# Side-chain changes in a minibinder against ribosomal protein uL16c

The target was large ribosomal subunit protein uL16c from Barbarea verna: MLSPKRTRFRKQHRGRLKGISSRGNRICFGRYALQTLEPAWITSRQIEAGRRAMTRNVRRGGKIWVRIFPDKPVTVRPAETRMGSGKGSPEYWVAVVKPGKILYEMGGVPENIARKAISIAASKMPIKTQFIISE

The starting design was a 79-residue minibinder: EDKVFSIKVPDPDGGDGKLIEIELVLNPEDFDPEVYEGLDDPEVFEKMVEIFAEMFKGLSEEELKELVRKMFEFLKENQ

The two are predicted to dock like this:
Amino acid sequence: MLSPKRTRFRKQHRGRLKGISSRGNRICFGRYALQTLEPAWITSRQIEAGRRAMTRNVRRGGKIWVRIFPDKPVTVRPAETRMGSGKGSPEYWVAVVKPGKILYEMGGVPENIARKAISIAASKMPIKTQFIISE
Amino acid sequence: EDKVFSIKVPDPDGGDGKLIEIELVLNPEDFDPEVYEGLDDPEVFEKMVEIFAEMFKGLSEEELKELVRKMFEFLKENQ
């Protein structure tokens, strides 16, 4: 009895719907957003840091939408040829983003508040991003 | 199709008991295929609880598990 390859246990990935996507790269909920300009793996810590920055700066009546979720686990195991590690690294979680992805949206606040909050959130990201405004 | 979950977290600068509602938007096409393969796997469930705990500090374990259950239901509907 042969062991099945792990690829035999996978069904077709739902994410391969052709299409399409501009999905996730346009403002859908708020008036202001933070958009990526480069591809990246954004860690759960970075996502939380940006969310906290926006929450700290939102006023009563403001809303924040988080458009990414770090669903990909990353295990950094010691390389067998590396002598300096000696121990495995902690696992962490990332969101895989492409250029153009909306990371956060904000609404219900004046532009100056949104720009400040989103600027601070941008400083937590590992890549270049831009502030955008809904038409 | 996106699903929006409303989550109340403590306001880091707002006095006691103040909660801020944030909206988590989940798109089923953004999820790693291993998540879909593990929707019935308790280990995958616990891993997702860990993610929610990191992203939404201040929520109770019960609140986190409920959010993960709802997320898994949504993902199952979109397989």

In the starting complex, the binder's second strand paired with the target's strand at Ile64 and Val66. Binder side chains gathered around Phe69, Pro70 and Asp71 in a target loop, and Trp93 in a strand. On another side, the binder met a target helix bearing Arg51, Thr55 and Arg56.

All structures and binding effects described here are computed estimates and would need confirming by experiment. Each variant was made from, and compared with, the best design up to that point, called the parent.

## V25L and E29T

Carrying V25L and E29T, the modelled complex appeared far less stable than the parent. The binder's Val25 had lain against target Phe29, Trp65 and Arg67 and formed a backbone hydrogen bond with Val66. Leucine retained only Phe29 and Arg67, perhaps because it suits a strand less well than β-branched valine. In the binder's loop, Thr29 lost the glutamate's salt bridge to target Arg23.

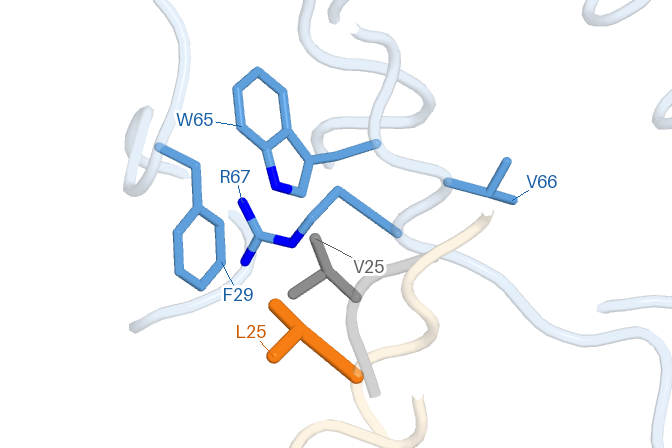
V25L beside target Phe29, Trp65, Val66 and Arg67, with the old side chain gray, the new one orange and target residues blue. The close-ups each come from a single predicted structure, whose polar contacts are dashed; the discussion ignores those that don't recur across predictions.

## I20Q and D30N

Under I20Q and D30N, the interface was predicted to become neither stronger nor weaker. On the binder's second strand, glutamine rested on target Thr55 as isoleucine had. Neutral Asn30 gave up the loop's salt bridge to target Lys101, and the bridge from binder Glu29 to target Arg23 also disappeared. Neither ion pair therefore seemed essential, which casts suspicion on V25L in the previous variant.

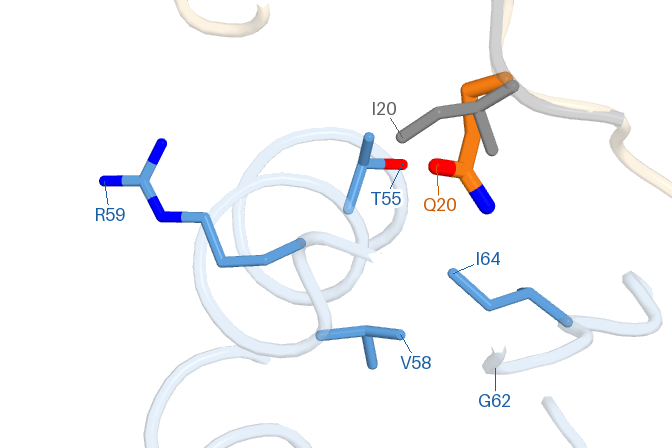
I20Q with target Thr55, Val58, Arg59, Gly62 and Ile64.

## E29D and K57S

For predicted binding, E29D and K57S were inconsequential. The binder's Asp29, though shorter than glutamate, preserved the salt bridge to target Arg23. Loop position 57 had little to lose, as lysine only grazed target Glu48 and serine only grazed target Arg52.

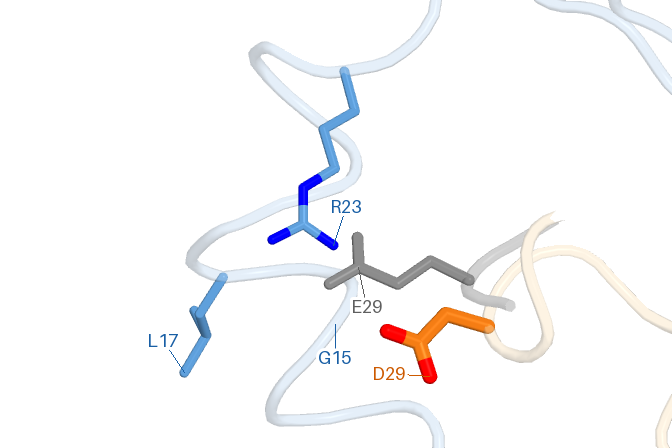
E29D with target Gly15, Leu17 and Arg23.

## I22D and E34Y

With I22D and E34Y, the computed complex looked less stable than the parent. The binder's strand residue Ile22 had packed against target Arg51 and Ile64. Aspartate instead formed a salt bridge with Arg51 and a hydrogen bond with Thr55, while Tyr34 in the binder's first helix newly reached target Pro73 and Trp93. These gains may not have repaid the lost nonpolar packing and the cost of stripping water from a carboxylate.

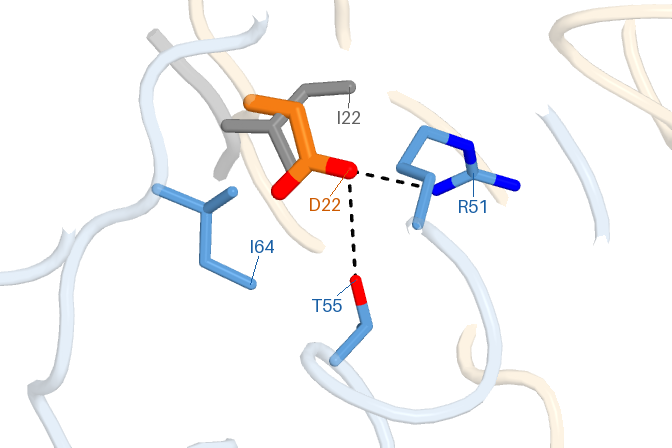
I22D with target Arg51, Thr55 and Ile64.

## F31Y and D32Y

Under F31Y and D32Y, the interface was expected to weaken. The binder's loop residue Phe31 had touched target Phe69 and Asp71, but tyrosine kept only Asp71. Tyr32 preserved the backbone hydrogen bond to Asp71 and added packing there, while binder Ile51 lost target Pro70. The nonpolar cluster around Phe69 may have accommodated the new hydroxyl poorly, although the two changes were not separated.

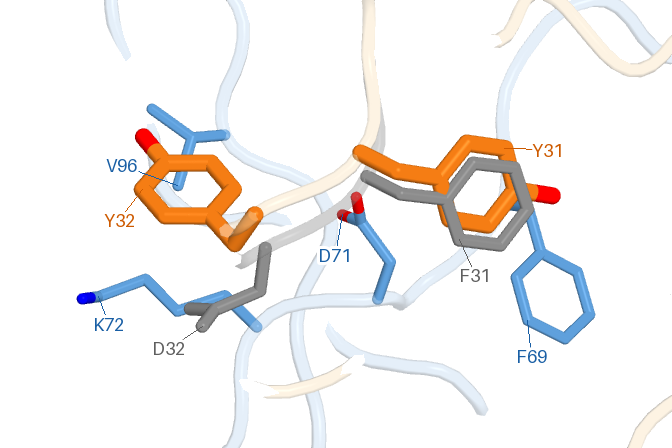
F31Y and D32Y with target Phe69, Asp71, Lys72 and Val96, the old binder laid onto the new pose.

## P33L and K47E

For modelled binding, P33L and K47E were harmful. Position 33, in the binder's first helix, made no lasting target contact as either residue. In the second helix, Glu47 leaned on target Trp93 as lysine had. Binder Leu26 lost target Phe69, but other contacts appeared, leaving no clear explanation. Reversing the charge beside an electron-rich indole ring may have contributed.

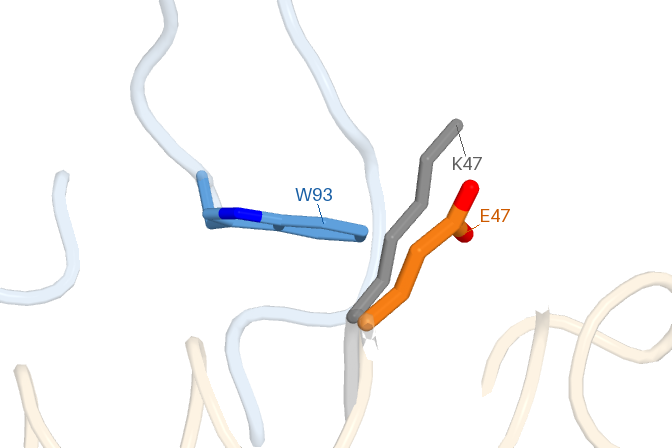
K47E with target Trp93.

## I51V and N78G

Carrying I51V and N78G, the modelled complex appeared about as stable as the parent. Although one carbon smaller, valine in the binder's second helix kept isoleucine's contacts with target Phe69, Pro70 and Trp93, and binder Met48 now reached Trp93 too. Position 78, in the third helix, had no persistent target contact before or after.

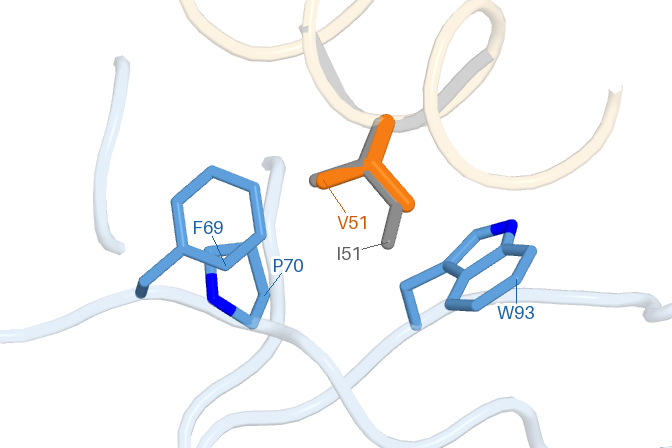
I51V with target Phe69, Pro70 and Trp93, the old binder laid onto the new pose.

## E23L and N27Y

Under E23L and N27Y, the interface was predicted to become much weaker. The binder's Glu23 had packed on target Trp65 and made backbone hydrogen bonds with Ile64 and Val66, whereas its loop residue Asn27 had only brushed target Arg23. The variant could not be placed reliably on the target, so its contacts offered no explanation.

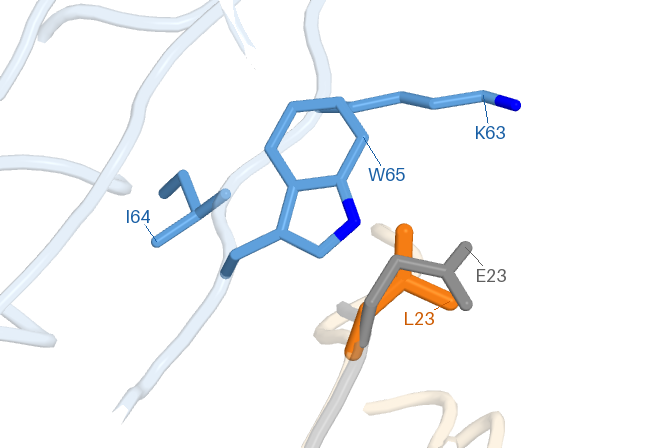
E23L with target Lys63, Ile64 and Trp65.

## P12L and I51V

For predicted binding, P12L and I51V were beneficial, and this variant became the parent. The binder's loop residue Pro12 had rested on target Thr55 and Arg56. Leucine only skimmed target Arg52, but neighbouring binder Asp13 gained a salt bridge to that arginine. Val51 again kept its contacts, and binder Met48 again reached target Trp93. Since I51V had made little difference alongside N78G, removing the proline may have helped by freeing the loop, though P12L was never examined alone.

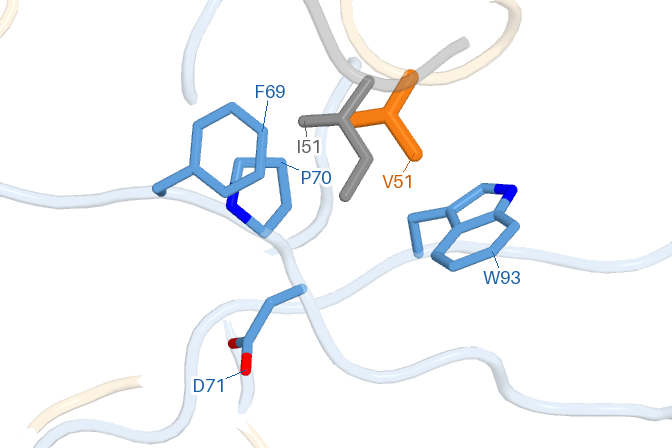
I51V with target Phe69, Pro70, Asp71 and Trp93.

## I22S and F31M

With I22S and F31M, the computed complex looked less stable than the new parent. The binder's Ser22 hydrogen-bonded to target Arg51 but gave up isoleucine's packing on Arg51 and Ile64. Binder Met31 still touched target Phe69 and Asp71, though without an aromatic ring. As with I22D, a polar bond seemed a poor exchange for nonpolar bulk, but F31M may have shared the blame.

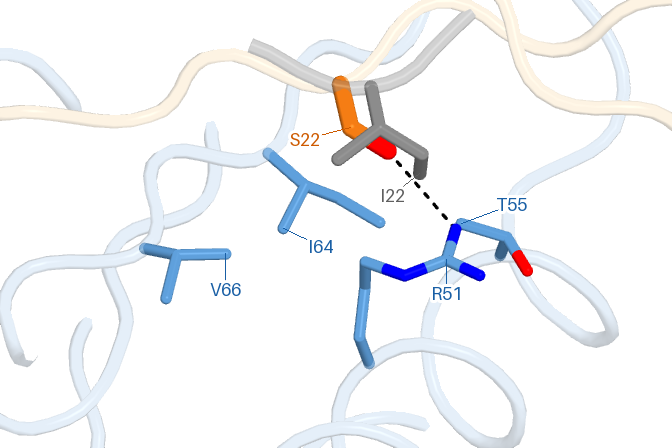
I22S with target Arg51, Thr55, Ile64 and Val66.

## I22P and L26Q

Under I22P and L26Q, the interface was expected to weaken greatly, and no dependable pose emerged. Both changes fell in the binder's pairing strand, where Ile22 had met target Arg51 and Ile64, and Leu26 had met target Phe69. Proline lacks an amide hydrogen and distorts strands, while glutamine brings polarity to a nonpolar contact, so either could have been responsible.

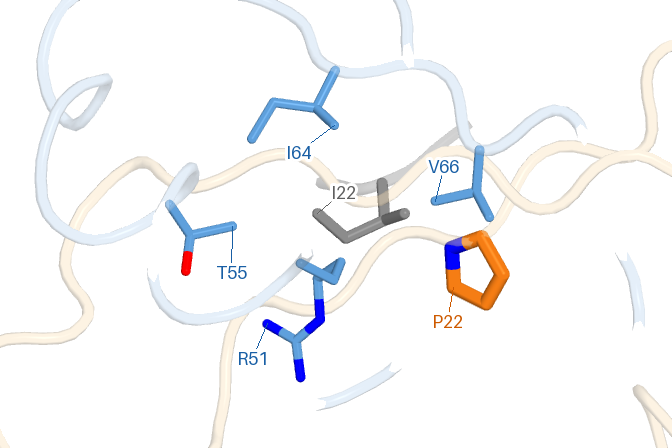
I22P with target Arg51, Thr55, Ile64 and Val66, the variant laid onto the earlier design's pose.

## D13Y and L24I

For modelled binding, D13Y and L24I were very harmful. The binder's Tyr13 hydrogen-bonded to target Arg52 and lay against Arg56, but lost aspartate's salt bridges to both. The binder's strand residue Leu24 had packed on target Val66 and Phe69, whereas isoleucine scarcely reached Val66. Binder Val51 also lost Phe69, so both charge pairing and packing had diminished.

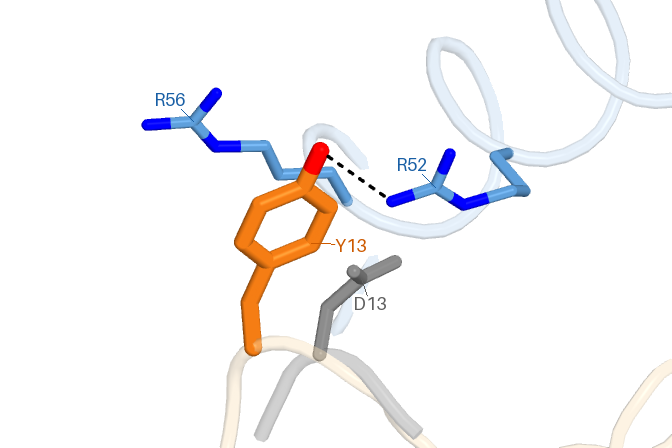
D13Y with target Arg52 and Arg56.

## D11Q and L24I

Carrying D11Q and L24I, the modelled complex appeared far less stable than the parent. In the binder's loop, Gln11 made hydrogen bonds to the backbone of target Thr55 and Arg56, where aspartate had made no regular contact. Binder Ile24 again lost target Phe69 and only grazed Val66. Two large losses sharing L24I suggested that this position needed leucine's shape, with its branch farther from the backbone.

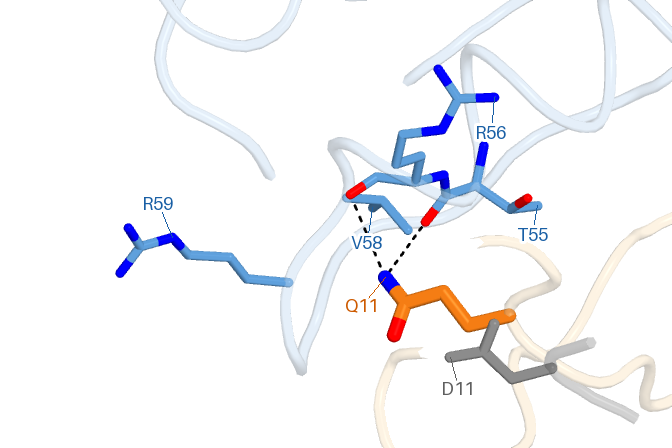
D11Q with target Thr55, Arg56, Val58 and Arg59.

## K47V and V51L

Under K47V and V51L, the interface was predicted to become weaker. In the binder's second helix, Val47 kept target Trp93 and added Pro90, while Leu51 retained target Phe69, Pro70 and Trp93. The contacts did not explain the decline, although both variants that replaced the binder's Lys47 fared worse.

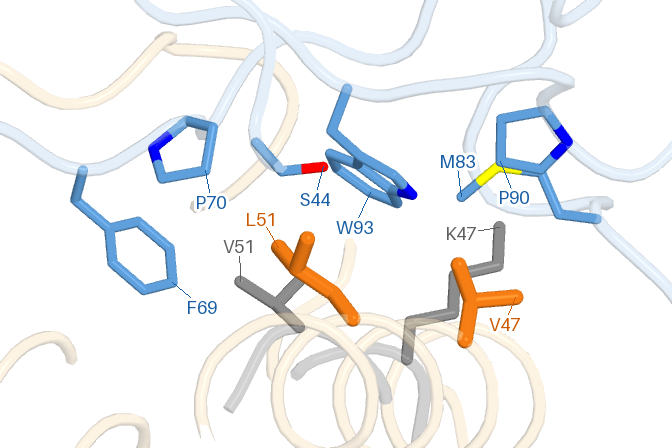
K47V and V51L with target Ser44, Phe69, Pro70, Met83, Pro90 and Trp93.

## V51I and M55I

For predicted binding, V51I and M55I were detrimental. Both helical binder positions kept their packing on target Phe69 and Pro70, and Ile55 added a backbone hydrogen bond to target Arg51. No lost contact accounted for the result. Because isoleucine and valine had seemed interchangeable at position 51 earlier, the likelier cause was replacing flexible methionine with a stiffer, β-branched residue.

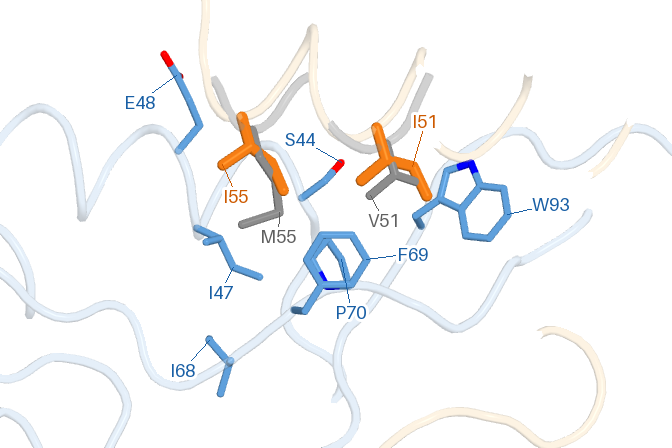
V51I and M55I with target Ser44, Ile47, Glu48, Ile68, Phe69, Pro70 and Trp93.

## E23F and V35F

With E23F and V35F, the computed complex looked more stable, and this variant became the parent. The binder's Phe23 gave up glutamate's salt bridge to target Lys63 but kept the strand's backbone hydrogen bonds and the packing on Lys63, Ile64 and Trp65. In the binder's first helix, Val35 had hardly reached target Asp71, whereas phenylalanine packed on both Asp71 and Trp93. Each new ring thus met a target tryptophan, and either or both could have supplied the gain.

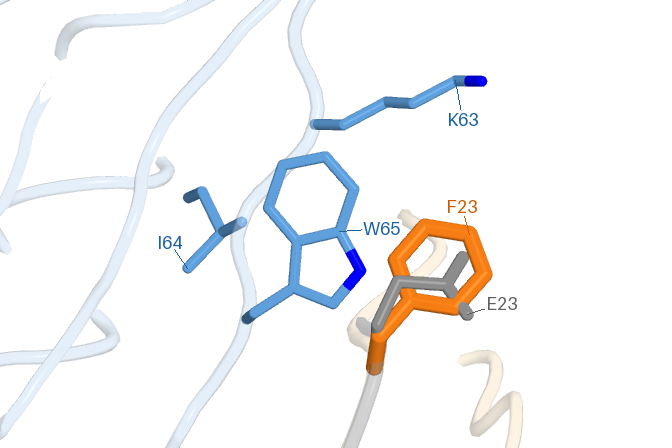
E23F with target Lys63, Ile64 and Trp65.

## I22T and G38A

Under I22T and G38A, the interface was expected to remain about as strong. The binder's Thr22 only lightly touched target Arg51, Thr55 and Ile64, on which isoleucine had packed, but binder Glu21 gained a backbone hydrogen bond with Ile64. Helical position 38 stayed out of contact. Unlike aspartate, serine and proline, threonine retains β-branching, which may explain why it was tolerated, although the parent also differed.

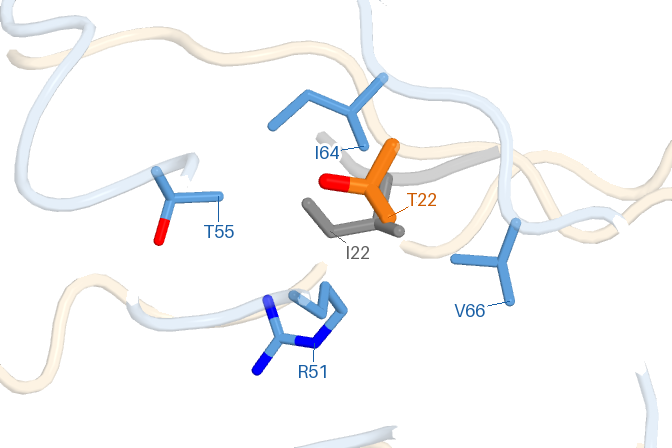
I22T with target Arg51, Thr55, Ile64 and Val66.

## F31N and E54D

For modelled binding, F31N and E54D were severely harmful. The binder's Asn31 hydrogen-bonded to target Asp71 but lost Phe69, as did binder Met55. In the second helix, Glu54 had made a hydrogen bond to target Ser44 and a salt bridge to Arg45, and the shorter aspartate kept neither. The loss of either aromatic packing or polar reach could have mattered.

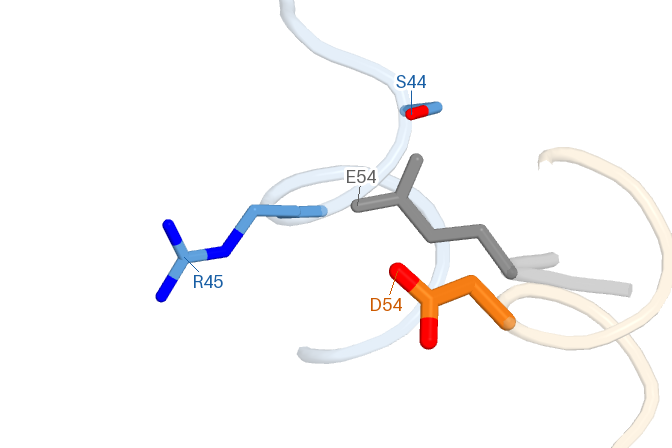
E54D with target Ser44 and Arg45.

## The final design

The best design carried P12L, E23F, V35F and I51V. Its interface was modelled with confidence, and it was predicted to bind far better than the starting design.

Its sequence was: EDKVFSIKVPDLDGGDGKLIEIFLVLNPEDFDPEFYEGLDDPEVFEKMVEVFAEMFKGLSEEELKELVRKMFEFLKENQ

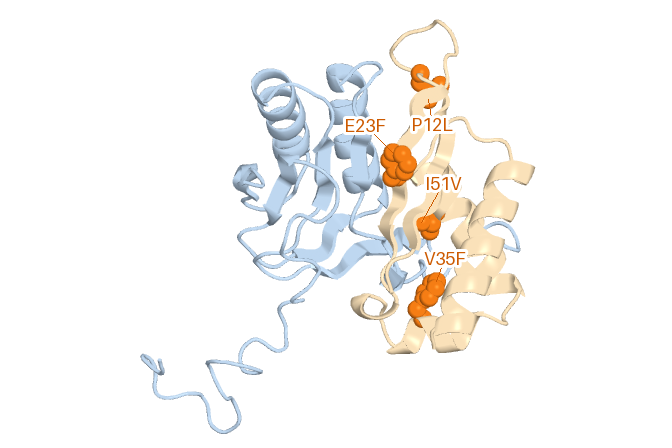
The whole final complex, with the target pale blue, the binder pale orange and side chains that differ from the start as orange spheres.

## What the target wants from a binder

Because changes came in pairs, preferences at single positions remain inferences. The predictions favored a binder strand paired with target Ile64 and Val66, bearing a β-branched residue at 22, phenylalanine at 23, leucine at 24 and valine at 25. They also favored nonpolar cover for target Phe69 from binder Leu24, Leu26, Phe31, Met48, Phe52, Met55 and Met71, and for target Trp93 from binder Phe35, Met48 and Val51.

Around this core, the preferred design had leucine at 12 and three well-placed charges. Binder Asp13 paired with target Arg52 and Arg56, binder Glu54 with target Arg45, and binder Lys47 with target Glu91. The salt bridges from binder positions 29 and 30 appeared dispensable.

The predictions argued against proline in the pairing strand, isoleucine at 24, aspartate or serine at 22, shortening Glu54, and replacing Phe31 or Lys47. New polar bonds repeatedly failed to rescue variants that had lost nonpolar packing.